# A minibinder against the hydrophobic strands of HmuV

A tryptophan, with its broad aromatic ring, sits on a β-strand near the start of the target, the hemin import ATP-binding protein HmuV from Burkholderiales.

Target sequence: MLPARELARLVSWVPQQAGSAMALRVLDMVLLGRAPHRRRGSAGHDMRIALAAIERLALQTLALRPFDQLSGGERQRVMLARAIAQEGKLMLLDEPTSDLDLRHQIEAMQAVREIARSRGAAMLVAIHDLALAARFADRLALLAGGRIHADGPWQQVLTPANIRAVYGVDAIVGSDGGIPYVIPVGAGA

Starting binder, a 65-residue minibinder: MAKVFIYINKELAKEIAEELKKIAKKNGIDPKKLLEIDDNVDSEDEDIKDIFKLVDYFLDIKKKN

Co-folded model of the target and the binder:
Amino acid sequence: MLPARELARLVSWVPQQAGSAMALRVLDMVLLGRAPHRRRGSAGHDMRIALAAIERLALQTLALRPFDQLSGGERQRVMLARAIAQEGKLMLLDEPTSDLDLRHQIEAMQAVREIARSRGAAMLVAIHDLALAARFADRLALLAGGRIHADGPWQQVLTPANIRAVYGVDAIVGSDGGIPYVIPVGAGA
Amino acid sequence: MAKVFIYINKELAKEIAEELKKIAKKNGIDPKKLLEIDDNVDSEDEDIKDIFKLVDYFLDIKKKN
Repeated sequence: MLPARELARLVSWVPQQAGSAMALRVLDMVLLGRAPHRRRGSAGHDMRIALAAIERLALQTLALRPFDQLSGGERQRVMLARAIAQEGKLMLLDEPTSDLDLRHQIEAMQAVREIARSRGAAMLVAIHDLALAARFADRLALLAGGRIHADGPWQQVLTPANIRAVYGVDAIVGSDGGIPYVIPVGAGA
Repeated sequence: MAKVFIYINKELAKEIAEELKKIAKKNGIDPKKLLEIDDNVDSEDEDIKDIFKLVDYFLDIKKKN
């Protein structure tokens, strides 16, 4: 009832997969993010926001394509664009780059960071790539066994000791020109 | 299993999480149910619960031991 619409304006959530394969066009899928804001006379504004989200995720050439004809990575970018169009104040993103190639991973994380900064939005993002996480995070949390193992700046969290304790892997960790790297070098005992 | 989470604007995230808990309390609803709207109740429940659990942990400063 009332809470659902107010909650949708407060929190954006990226599901891993749409329930049924939808034949809706990409533009229509992204416009669904505007549902919590839809009002009489809002269609032009909603369209502008949806088109801007499509542009941020480099989806312009796919805008009229049916969603169910996209690759997994293209679908992932569309779902992120829909969450962006929703304009939630807190965005909960569950591995939003897992199906993307390297270029699109960077583009997606840049878009997330830009939106957080420009709108004053907060982001909580689950990521499996340690170097990518370190590169884009204000802070990191390392969760293992249902508990927070470490929390803080990436330099304090992604240490060789923490990586070994949590992942069972020996790694070299550092930065070059301010860009973090995490290099696995062997499986530990 | 190990997961890495990143925060951007952590203080705002804490503010919004507190507002969500306040809304849940006012409506007599479990805060976790506020985030289970419509089509996101499928197989992805577990991931949302983990994220919300992580937000709760970061709001509880005493767990820095």

All structures and binding effects described here were computed, not measured, and may be mistaken. Each trial changed the running best, initially the starting binder, which had no reliably modelled position on the target.

## The binder's strand and surrounding helices

The A2I+A13L+I23N mutations of trial 1 were predicted to spare affinity. They enlarged alanines in the binder's opening loop and first helix and made another site in that helix polar, but its placement remained uncertain.

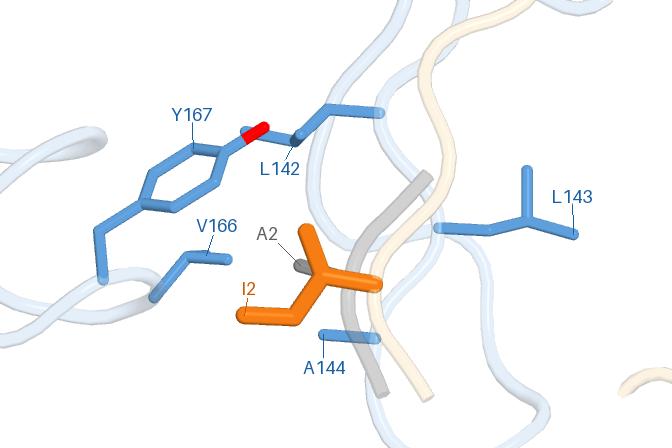
A2I near target L143, V166 and Y167, with the old side chain gray, the new one orange and target residues blue. Throughout, dashed lines are the polar contacts of just the one model drawn; the text counts only contacts that most of the models share.

Introduced in trial 2, I23V produced no net change in predicted binding. Trimming one carbon from this first-helix side chain left the binder without a defined position.

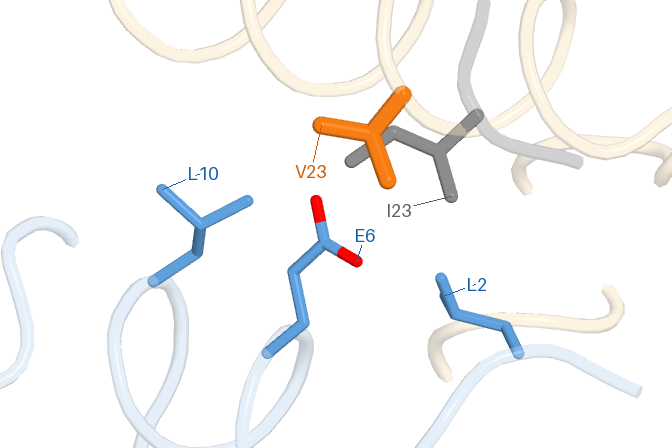
I23V near target L2, E6 and L10.

Following K3T+I6V+Y7F in trial 3, the modelled complex was about equally stable. The changes removed a charge just before the binder's strand, and a carbon and a hydroxyl within it, without settling how it docked.

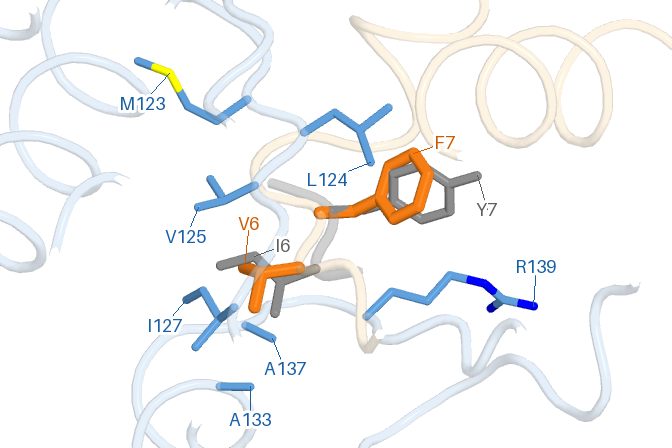
I6V+Y7F near target M123, L124, V125 and R139.

In trial 4, I16E+L34Y+I51V was roughly neutral for predicted binding. One hydrophobic residue in each helix became charged, aromatic or smaller, respectively, and again no trustworthy contacts emerged.

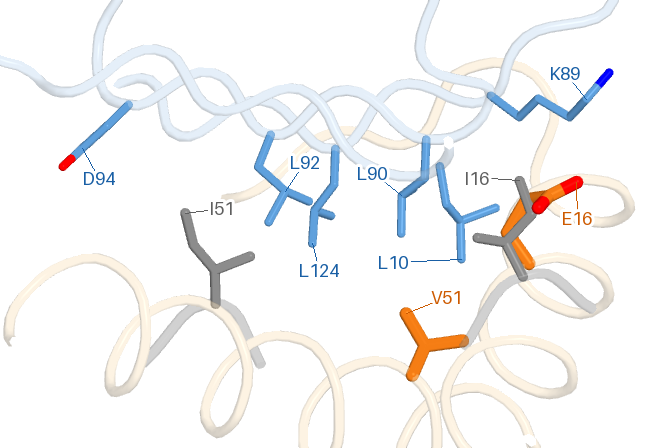
I16E+I51V near target K89, L90, L92 and L124.

Trial 5 placed K3L+N40R+I51M in the binder and was expected to lower affinity. A positive charge left one loop and appeared in another, while a third-helix side chain became more flexible. With neither model reliably docked, contacts could not explain the loss.

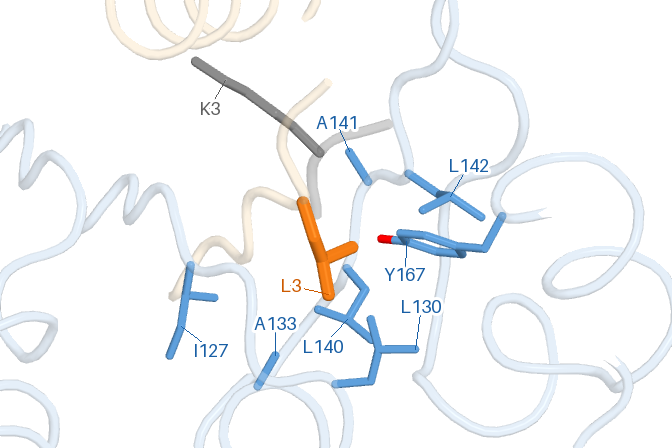
K3L near target I127, L130, L142 and Y167.

The F5Y+L35M+I48R mutations of trial 6 left predicted affinity about where it was, although a defined arrangement appeared. Binder Y5, in the strand, lay against target L124, A126 and L143 and formed a backbone hydrogen bond with target A141. In the helices, binder M35 met target V11 and binder R48 met target W13. The starting binder remained the running best.

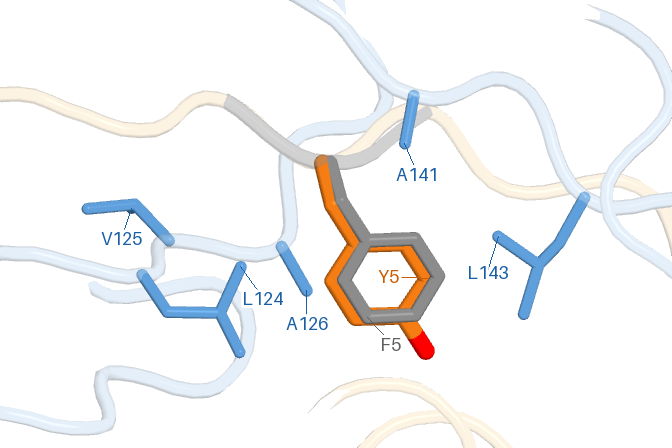
F5Y near target L124, A126, A141 and L143.

Introduced in trial 7, A2F+Y57R produced a loss in predicted binding. The binder's opening loop gained a ring and its third helix traded one for a charge, but the docking was too uncertain to suggest a cause.

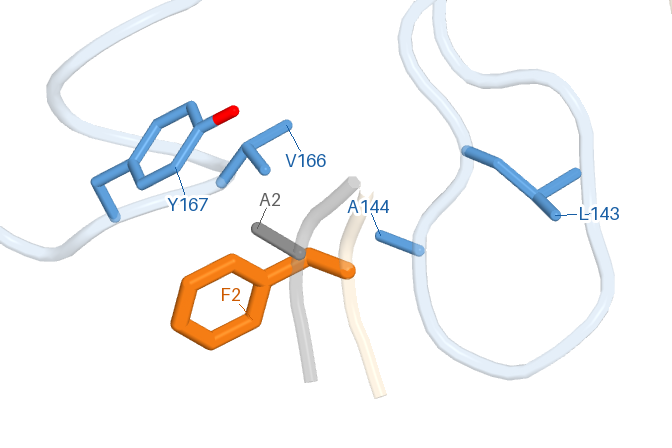
A2F near target L143, V166 and Y167.

Following V4A+Y7F+K53Y in trial 8, the modelled complex was far more stable, and this design became the running best. The binder now had a defined position. In its strand, A4 formed a backbone hydrogen bond with target I127, while F7 formed others with target D138 and R139 and rested on target L124. Binder Y53, in the third helix, lay against target R147 and I148.

The strand thus paired with target backbone on both sides, as in a shared β-sheet. Phenylalanine plausibly suited the nonpolar surroundings, and tyrosine avoided placing a lysine's charge beside an arginine. No single change could be credited, however, and Y7F had brought no gain with different partners in trial 3.

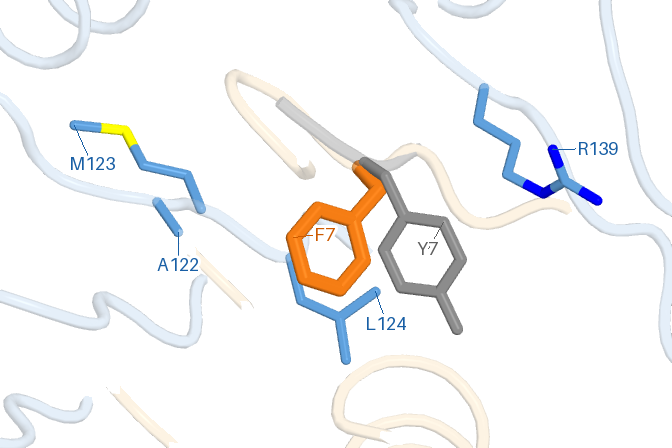
Y7F near target A122, M123, L124 and R139.

## The face around target W13 and L90

In trial 9, the F52L change helped predicted binding and was carried forward. The phenylalanine, in the binder's third helix, had only grazed target L92, whereas the leucine settled against target W13. The smaller side chain probably fitted better beside the tryptophan ring. Among other adjustments, binder L35 reached target V11 and binder A2 reached target A126.

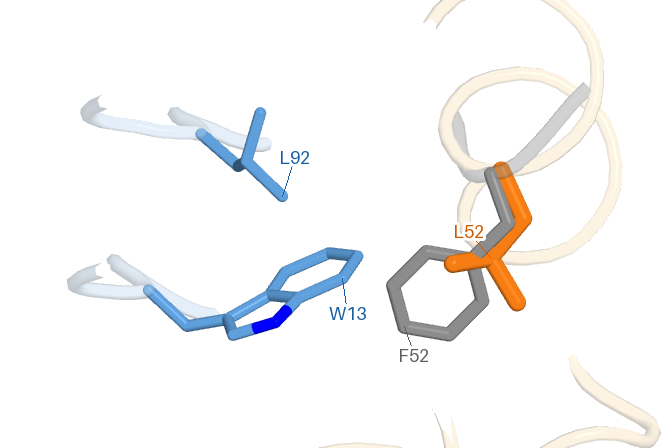
F52L near target W13 and L92.

Trial 10 placed N27V+L35Y+N40W in the binder and was expected to lower affinity sharply. In the first helix, V27 kept the asparagine's contact with target P3 but could not reproduce its hydrogen bond to target E6. In the second, Y35 lost the leucine's contact with target V11. The loop residue W40 lay on target V11 and L92, where asparagine had only brushed target W13 and R82, so the added rings may have competed for space.

The binder's opening loop also moved. Its A2 left target E95 and A126 for V166 and Y167, and its K3 lost a hydrogen bond to the backbone of target V166.

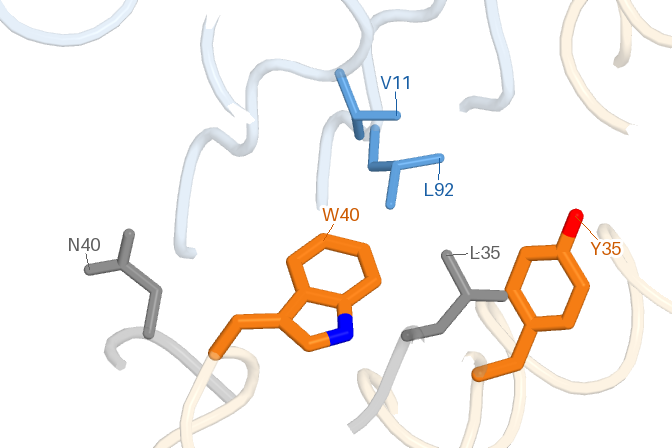
N40W+L35Y near target V11 and L92, with the old binder laid onto the new pose.

The L59S mutation of trial 11 severely compromised predicted affinity. This third-helix leucine had only a marginal contact with target L90, and serine had no persistent one. So small a difference hardly explained the result, but the leucine may also have supported the binder's own hydrophobic packing. The opening loop shifted as in trial 10.

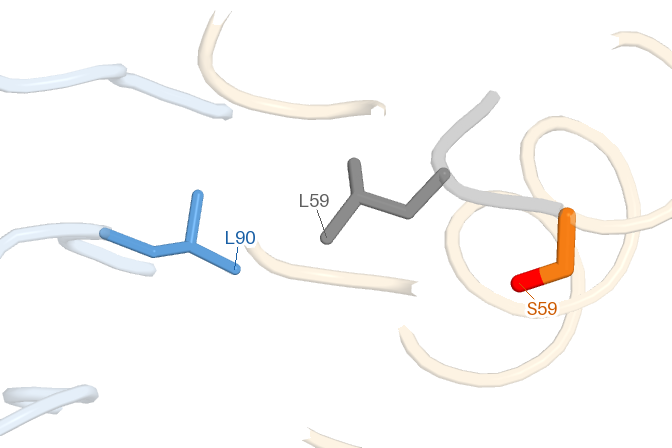
L59S near target L90.

## The centre and margins of the interface

Introduced in trial 12, K10Y+D50Y+I51L produced a loss in predicted binding. In the loop after the binder's strand, Y10 kept contact with target R139 and removed a pairing of like charges. In its third helix, Y50 touched target L143 as the aspartate had. Binder L51 kept target L92 and D94 and gained L124, but lost W13. That loss may have outweighed any electrostatic relief, although the changes were not separated and the opening loop moved again.

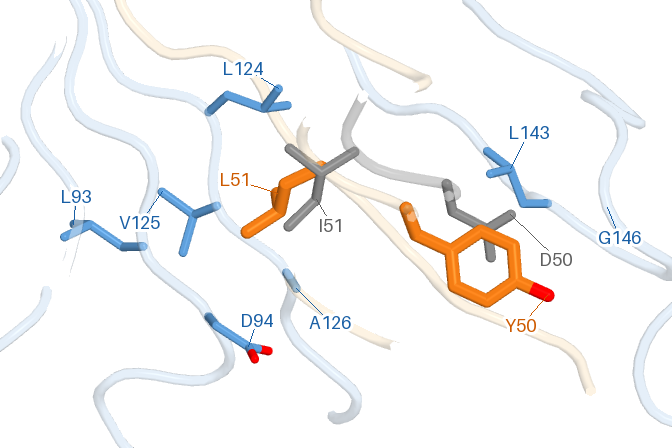
I51L+D50Y near target D94, L124, A126 and L143.

Following A2P in trial 13, the modelled complex was about equally stable, and the running best stood. Proline, also compact and nonpolar, retained the alanine's contacts with target E95 and A126. Binder K3 lost its hydrogen bond to target V166, suggesting that this bond alone mattered little.

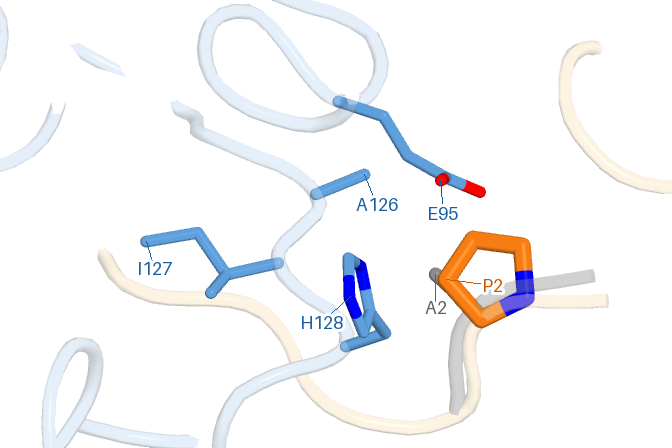
A2P near target E95, A126 and H128.

In trial 14, the I23F change was about neutral for predicted binding and was not kept. The isoleucine had touched target E6, and the larger ring also reached target P3 and L7. However, binder E19 lost contact with target L10, and binder K26 and N27 lost their interactions with target E6. Gains and losses along the first helix apparently cancelled.

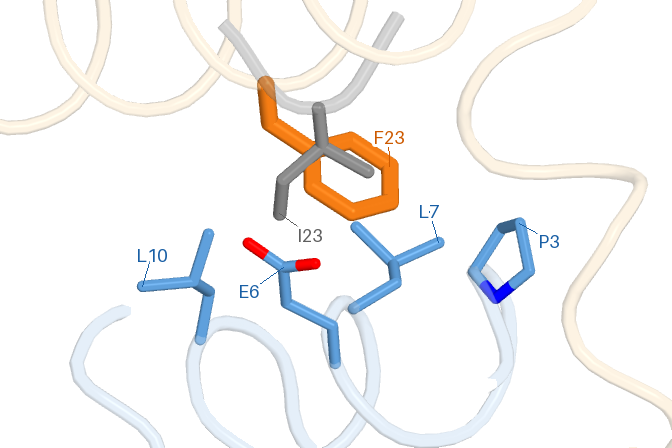
I23F near target P3, E6, L7 and L10.

## The helices flanking the binder's strand

Trial 15 placed L12P+F58W in the binder and was expected to raise affinity, giving a new running best. Binder P12 kept the leucine's contacts with target G120 and A121 and added A122. It sat near the start of the first helix, where proline is usually well tolerated. In the third helix, binder W58 kept the phenylalanine's contact with target A141, extended to L124 and formed a hydrogen bond with D151. Tryptophan can cover nonpolar surface while offering its ring NH to a carboxylate, which made it a plausible contributor, though neither change was tested alone.

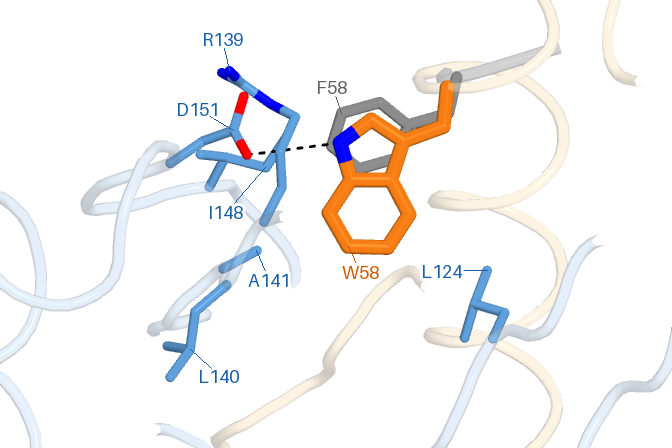
F58W near target L124, A141, I148 and D151.

The I37V+Y53K+I61L mutations of trial 16 severely compromised predicted affinity, and the binder shifted on the target. Binder I37, in the second helix, had covered target P3, A4 and L7, whereas V37 met target I148 instead. Binder K53 scarcely reached I148, on which the tyrosine had rested, and neither loop residue at binder position 61 made lasting contact. Weaker hydrophobic anchoring at positions 37 and 53 could have allowed the shift.

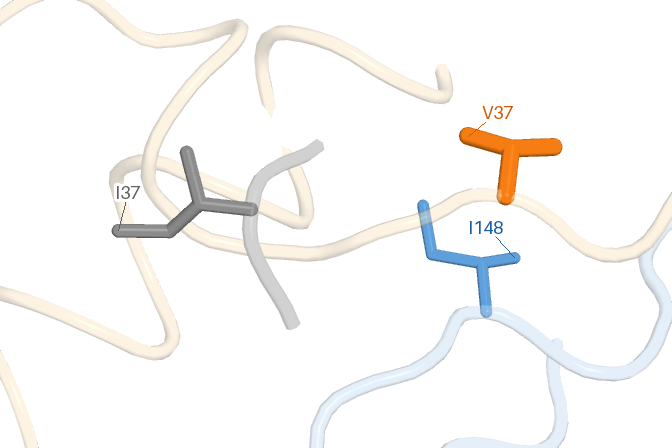
I37V near target I148, with the old binder laid onto the new pose.

Introduced in trial 17, P12L+L59S produced a large loss in predicted binding. Binder L12 preserved the proline's contacts with target G120, A121 and A122, while binder S59 gave up the leucine's packing against target L90. Binder A2 again left target E95 and A126. Because L59S alone had been very costly in trial 11, it was the likelier cause.

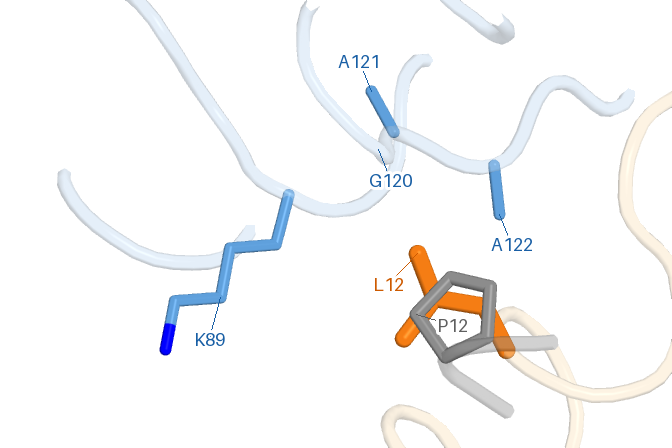
P12L near target G120, A121 and A122.

## What the target asks of a binder

The best design overall came from trial 15. It carried V4A+Y7F+L12P+F52L+K53Y+F58W and was predicted to bind far better than the starting binder, through a confidently modelled interface.

Final binder: MAKAFIFINKEPAKEIAEELKKIAKKNGIDPKKLLEIDDNVDSEDEDIKDILYLVDYWLDIKKKN

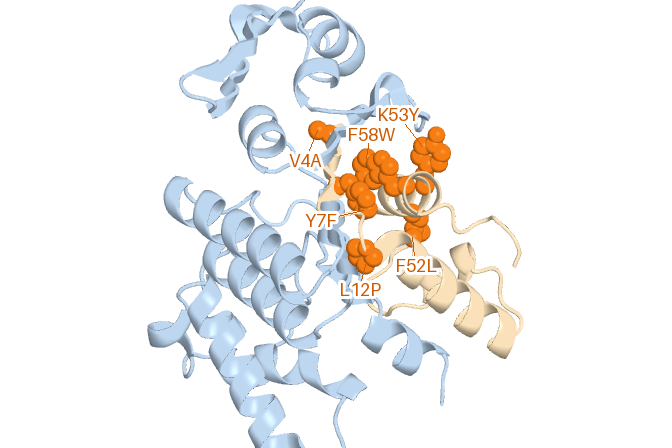
The whole final complex, with the target pale blue, the binder pale orange and side chains that differ from the start as orange spheres.

The predictions favored a binder strand, spanning roughly positions 3 to 8, that paired with target backbone at M123, V125 and I127 on one side and D138, R139, A141 and L143 on the other. Its side chains were largely nonpolar, with a small alanine at 4, rings at 5 and 7, and isoleucines at 6 and 8.

Around this strand, the predictions favored aliphatic side chains against target W13, notably binder I51 and L52, and a leucine at binder position 59 beside target L90. Positions 52 and 59 had the clearest support, since each was changed alone. Combined changes also pointed to binder Y53 against target I148, W58 between target L124 and D151, and I37 on the target helix around P3 and L7.

Binder position 2 tolerated alanine or proline, and position 23 isoleucine or phenylalanine. The predictions argued against serine at 59 and, less directly, against bulky rings at 35 and 40 or changes that gave up contact with target W13.